The target is archaeal translation initiation factor 1A.

Target sequence: MAYYKKRKNEPDEEHVRVILPNKNKGEVFGYIERKAGAYRMYVRCADGKVRMCRIPGAKRRRMWIRENDLVIIKPWELEEDTKGDIVHLYTKGQEANLRGRGFLKAFETEI

Starting nanobody, numbered sequentially along the chain: EVQLVESGGGVVQPGGSLRLSCVASRISLNNRFMAWYRQTPGNQRDWLATILGNFVLSYADSVKGRFTVSRDNAKNTVYLQMNSLRPEDTALYYCRDMYDEYWGQGTLVTVSS

All structures and binding outcomes here come from prediction, not measurement.

The first candidate is M98V in CDR3, where Met98 rests against the target's Thr82. Its predicted effect on binding is strongly unfavorable. No reliable pose emerges, perhaps because the shorter valine cannot fill the same space in this version of the loop. The starting design remains the baseline.

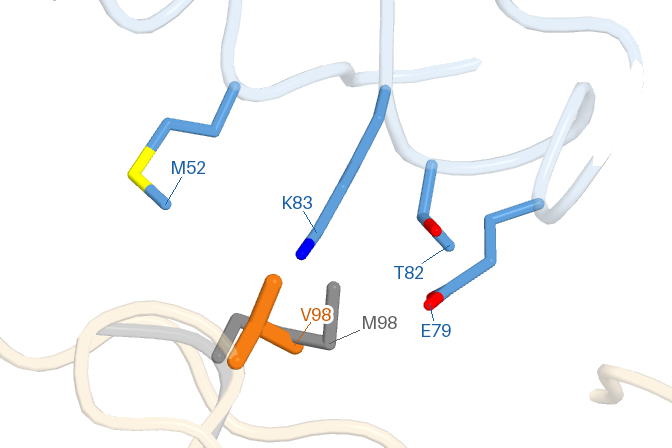
M98V laid onto the earlier pose, with the old side chain gray, the new one orange and the target's Met52, Glu79, Thr82 and Lys83 blue. Only one of the repeated predictions is pictured each time, with dashes for its possible hydrogen bonds; some don't hold up in repeat predictions, and the text doesn't count them.

S58R replaces a CDR2 serine that lies against the target's Lys49. In silico, affinity falls far below the baseline. The binder finds no convincing placement, plausibly because a long, positive side chain is unwelcome beside a lysine.

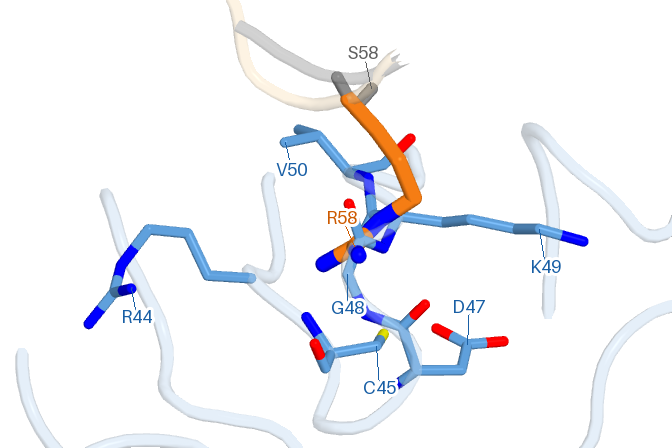
S58R laid onto the earlier pose, near the target's Arg44, Lys49 and Val50.

Next, F55R comes with Y99T. Phe55 in CDR2 has no stable contact, while Tyr99 in CDR3 leans on the target's Ala36 and hydrogen-bonds to its backbone. The predicted consequence is strengthened binding, and the pair enters the baseline. Arg55 also makes no lasting contact, but Thr99 hydrogen-bonds to the target's Tyr42 and, through its own backbone, to Arg40. These bonds may explain the gain, though neither mutation is tested alone.

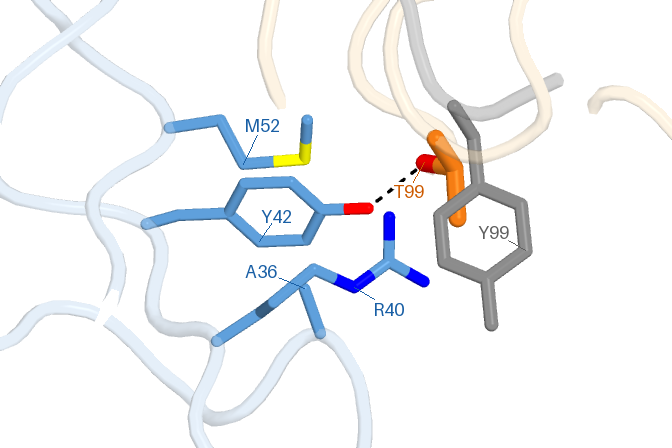
Y99T with the target's Ala36, Arg40, Tyr42 and Met52.

L52I alters a CDR2 leucine that sits against the target's Glu33 and Tyr42. The modelled effect on binding is highly unfavorable. Ile52 keeps Tyr42 and trades Glu33 for Val50, while the binder's framework Trp47 loses the target's Lys49. The two side chains are the same size, so shape is the likely issue.

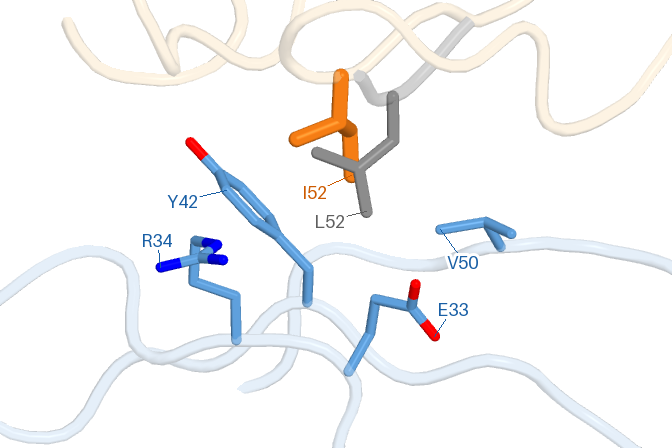
L52I with the target's Glu33, Arg34, Tyr42 and Val50.

F33M and S58N are tried together. Phe33 in CDR1 covers the target's Tyr42, Val50, Arg51 and Met52, and Ser58 adjoins its Lys49. Computed affinity declines steeply, and the pose is uncertain. A flexible methionine may fill the patch poorly, or asparagine may crowd the lysine.

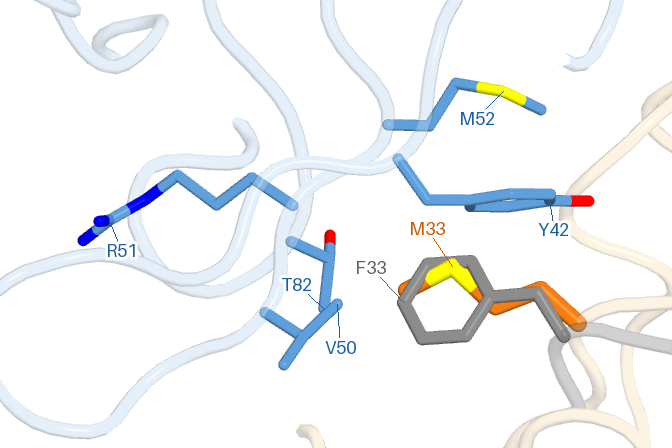
F33M with the target's Tyr42, Val50, Arg51, Met52 and Thr82.

N31D with S58G changes Asn31 in CDR1, whose backbone hydrogen-bonds to the target's Arg34, and removes the serine side chain beside its Lys49. The expected consequence is greatly weakened binding. With no dependable pose, the cause could be either the added charge or the extra flexibility of glycine.

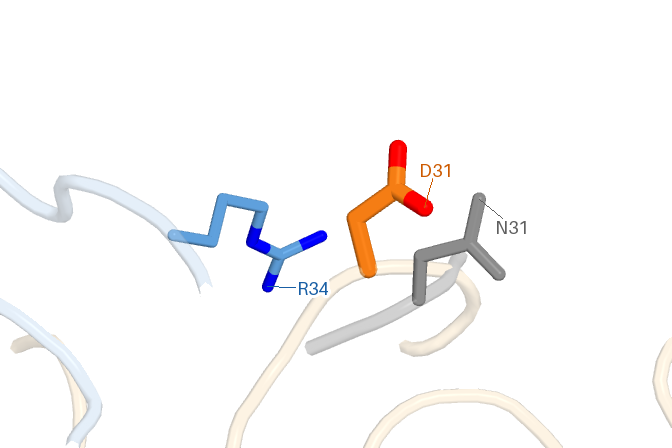
N31D beside the target's Arg34.

R96Q neutralizes a CDR3 arginine that forms a salt bridge with the target's Glu79 but also lies near its positive Lys83. The predicted effect is very unfavorable, and no trustworthy complex forms. Glutamine cannot make the salt bridge, which probably matters more than any relief from repulsion.

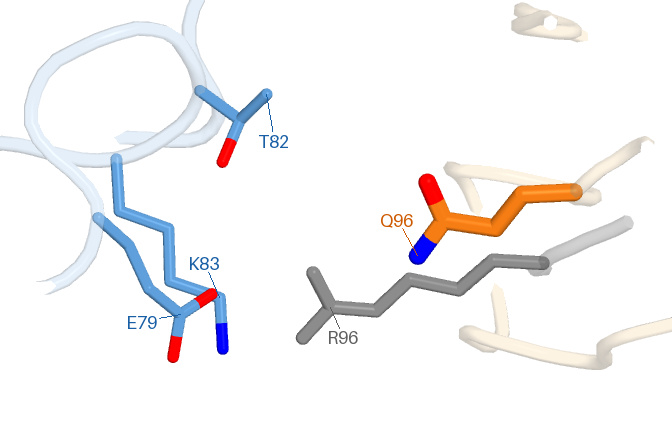
R96Q with the target's Glu79, Thr82 and Lys83.

M98V is now made on the baseline carrying Arg55 and Thr99, where Met98 still touches the target's Thr82. In silico, affinity improves, and the mutation is kept. Val98 packs against the target's Lys83, and the binder's Thr99 gains Met52, although Trp47 loses Thr82. The same mutation was very costly beside Tyr99, which suggests that these neighboring CDR3 positions depend on each other.

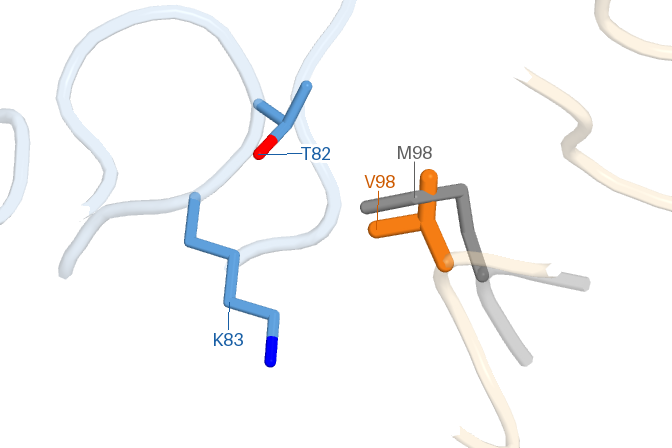
M98V with the target's Thr82 and Lys83.

L52I is then paired with G53R in CDR2. Leu52 now contacts the target's Glu33, Tyr42 and Val50, and Gly53 grazes its Arg34. The modelled consequence is much weaker binding, with no settled pose. Isoleucine was already costly alone, and an arginine near Arg34 may add repulsion.

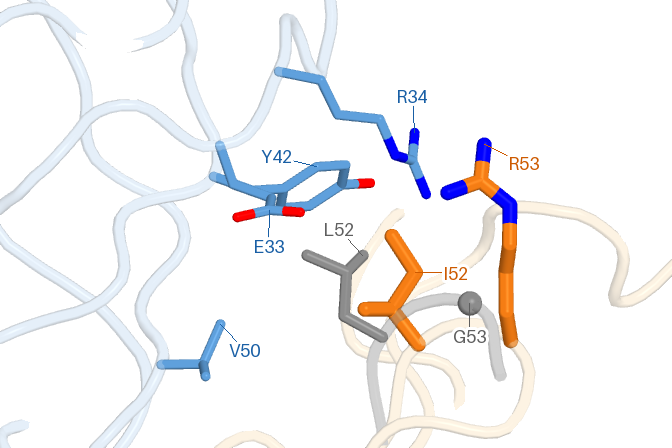
L52I and G53R laid onto the earlier pose, with the target's Glu33, Arg34, Tyr42 and Val50.

L52Y puts an aromatic ring in place of the same leucine, against the target's Glu33, Tyr42 and Val50. Its computed effect on binding is severely unfavorable. The complex cannot be placed with confidence, and the rigid ring probably fits badly where leucine nestles.

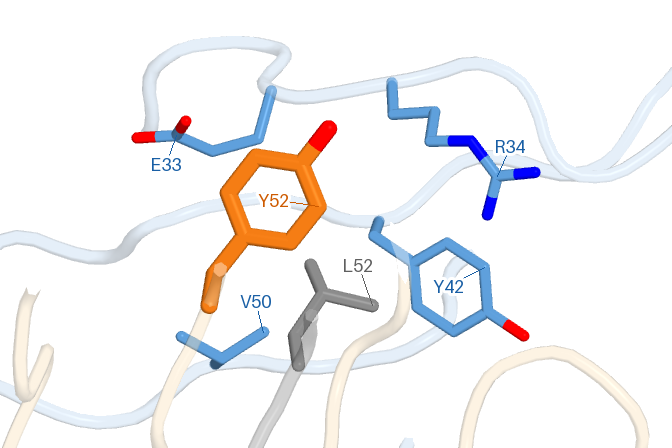
L52Y with the target's Glu33, Arg34, Tyr42 and Val50.

The next candidate combines R32D, F33L and G53S. Arg32 in CDR1 has no persistent contact, Phe33 covers the target's Tyr42, Val50, Arg51 and Met52, and Gly53 brushes its Arg34. Predicted affinity rises, and all three join the baseline. Leu33 retains the whole patch, Asp32 just reaches Tyr42, and Ser53 makes no stable contact. The binder's Asn31 moves its backbone hydrogen bond from Arg34 to Tyr42, and Leu52 exchanges Val50 for Arg34. Less positive charge near this arginine-rich face may help, as may the repacking, but the contributions cannot be separated.

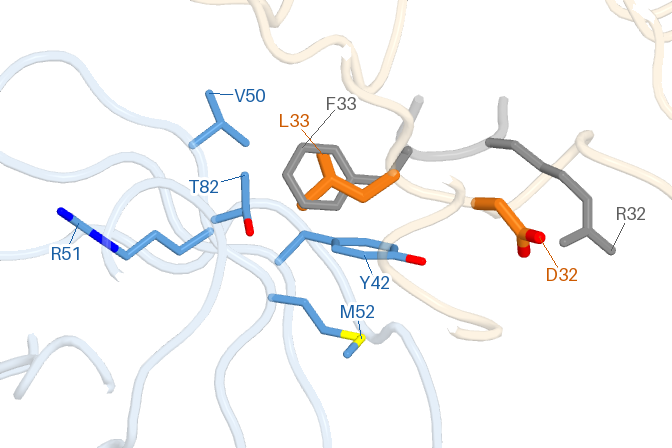
F33L and R32D with the target's Tyr42, Val50, Arg51 and Met52.

L52F with R96K changes the leucine now lying on the target's Arg34 and Tyr42, and the arginine paired with its Glu79. The expected consequence is weakened binding. Phe52 adds Glu33, and Lys96 keeps both the salt bridge and the proximity to Lys83. The binder's Ser58 touches Lys49, but its Glu101 comes near the like-charged Glu79. That repulsion or the ring's shape could outweigh the added packing.

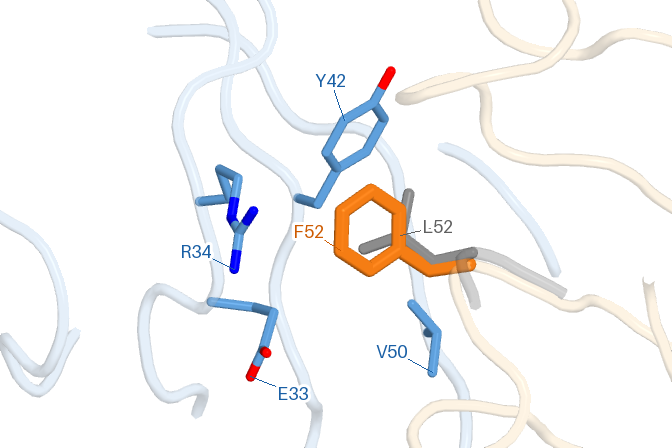
L52F with the target's Glu33, Arg34, Tyr42 and Val50.

N30D alters a CDR1 asparagine in only glancing contact with the target's Arg34. The predicted effect on binding is essentially null, and the baseline keeps Asn30. Asp30 has no steady partner, so its charge probably sits too far out to matter.

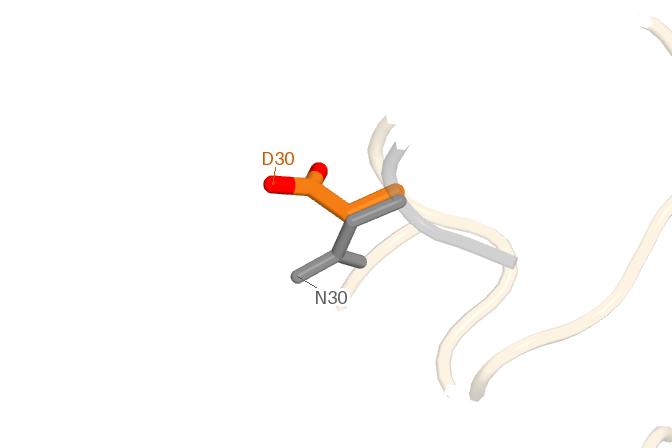
N30D, with no target residue close enough to draw.

L52V with R96I shortens the side chain on the target's Arg34 and Tyr42 and removes the charge facing its Glu79. In silico, affinity drops sharply. Val52 holds only Tyr42, and Ile96 makes no lasting contact. The binder's Ser58 picks up Lys49 and a hydrogen bond to the Val50 backbone, apparently too little to offset the lost packing and salt bridge.

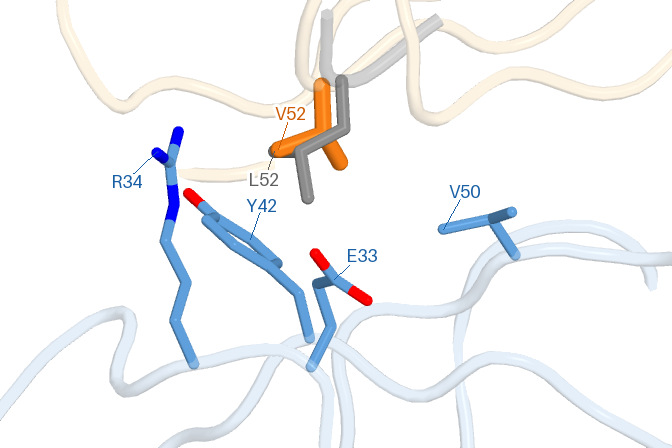
L52V with the target's Glu33, Arg34, Tyr42 and Val50.

T99A trims the threonine that hydrogen-bonds to the target's Arg40 and Tyr42 and touches its Met52. The computed consequence is weaker binding. Ala99 retains only Met52. The binder's Asn31 shifts its backbone bond from Tyr42 back to Arg34, Val56 loses Arg44, and Glu101 loses its salt bridge to Lys83. The threonine hydroxyl thus seems to steady a wider network.

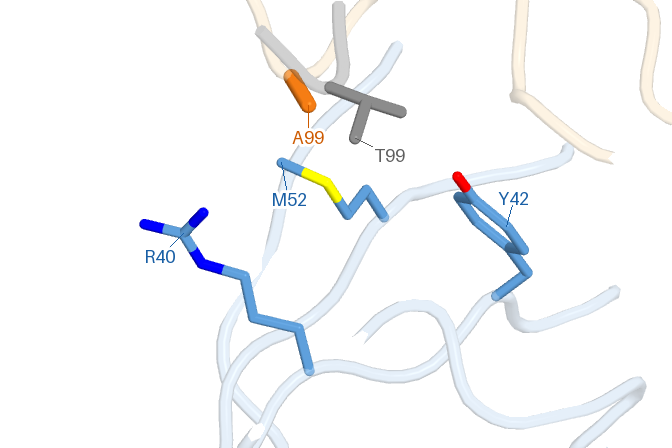
T99A with the target's Arg40, Tyr42 and Met52.

N31D is combined with L52F. Asn31 hydrogen-bonds to the target's Arg34 and, by its backbone, to Tyr42, and Leu52 lies against both. The modelled effect is strongly unfavorable. Asp31 bonds to both through its backbone and packs against Arg34, without forming a salt bridge. Phe52 adds Glu33 and Val50, and the binder's Tyr37 hydrogen-bonds to Thr82. These contacts do not explain the loss.

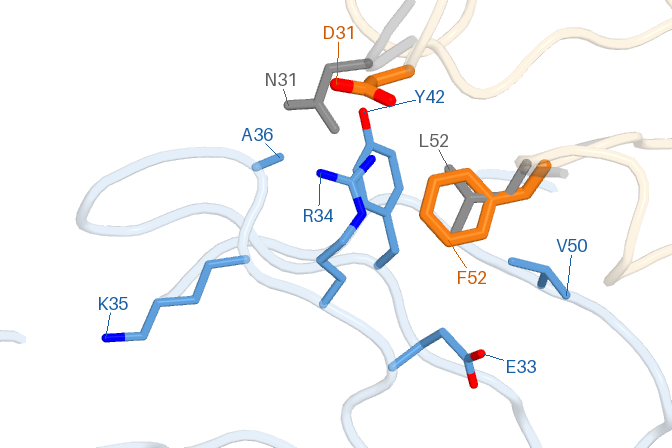
L52F and N31D with the target's Glu33, Arg34, Tyr42 and Val50.

V56P replaces a CDR2 valine resting on the target's Arg44 and Val50. Predicted affinity declines relative to the baseline. Pro56 keeps only Val50, though the binder's Tyr37 and Ser53 gain hydrogen bonds to Thr82 and Arg34, respectively. The lost packing or proline's backbone constraint probably costs more than these return.

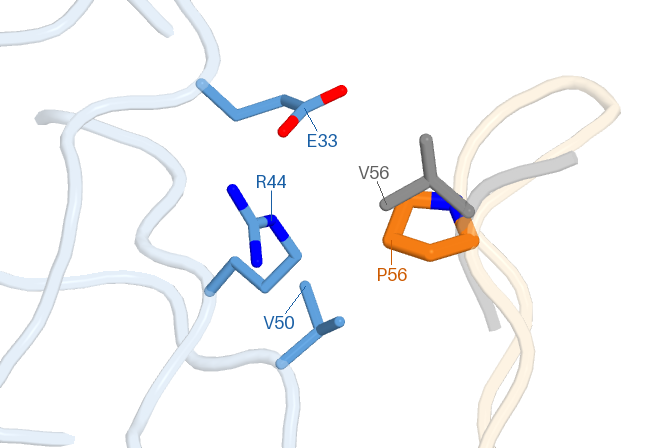
V56P with the target's Glu33, Arg44 and Val50.

The best design overall carries R32D, F33L, G53S, F55R, M98V and Y99T. It is predicted to bind far better than the start, with a confidently modelled interface.

Final sequence: EVQLVESGGGVVQPGGSLRLSCVASRISLNNDLMAWYRQTPGNQRDWLATILSNRVLSYADSVKGRFTVSRDNAKNTVYLQMNSLRPEDTALYYCRDVTDEYWGQGTLVTVSS

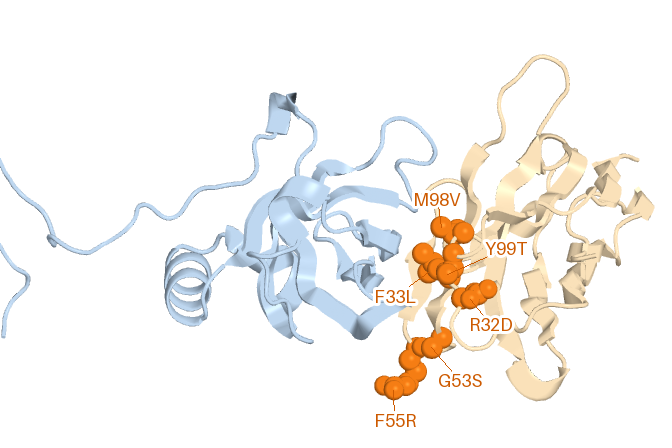
The final complex, with the target pale blue, the binder pale orange and the side chains that differ from the start as orange spheres.

The predictions favor a binder that covers the target's strands around Tyr42, Val50 and Met52 with moderately sized nonpolar side chains. Leu33 spans that patch, Leu52 lies on Arg34 and Tyr42, and Val56 meets Arg44 and Val50. Position 52 appears especially particular, since isoleucine and tyrosine each fare badly alone, and every combination containing valine or phenylalanine falls behind. At the edge, the binder's Trp47 rests on the target's Lys49 and Asp81.

The favored polar anchors are Asn31, bonding to the target's Arg34 and Tyr42, and Thr99, bonding to its Arg40 and Tyr42. Charges work as complementary pairs, with the binder's Arg96 on Glu79 and its Glu101 on Lys83. Valine suits position 98, against the target's Met52, Thr82 and Lys83, but only once F55R and Y99T are present.

The predictions argue against neutralizing Arg96, removing the hydroxyl at 99, or placing proline at 56 or arginine at 58. Other replacements for Ser58, and aspartate at 31, are also suspect, though they are tested only in combination. Added contacts alone are a poor guide on this target, as several candidates gain them and still lose predicted affinity.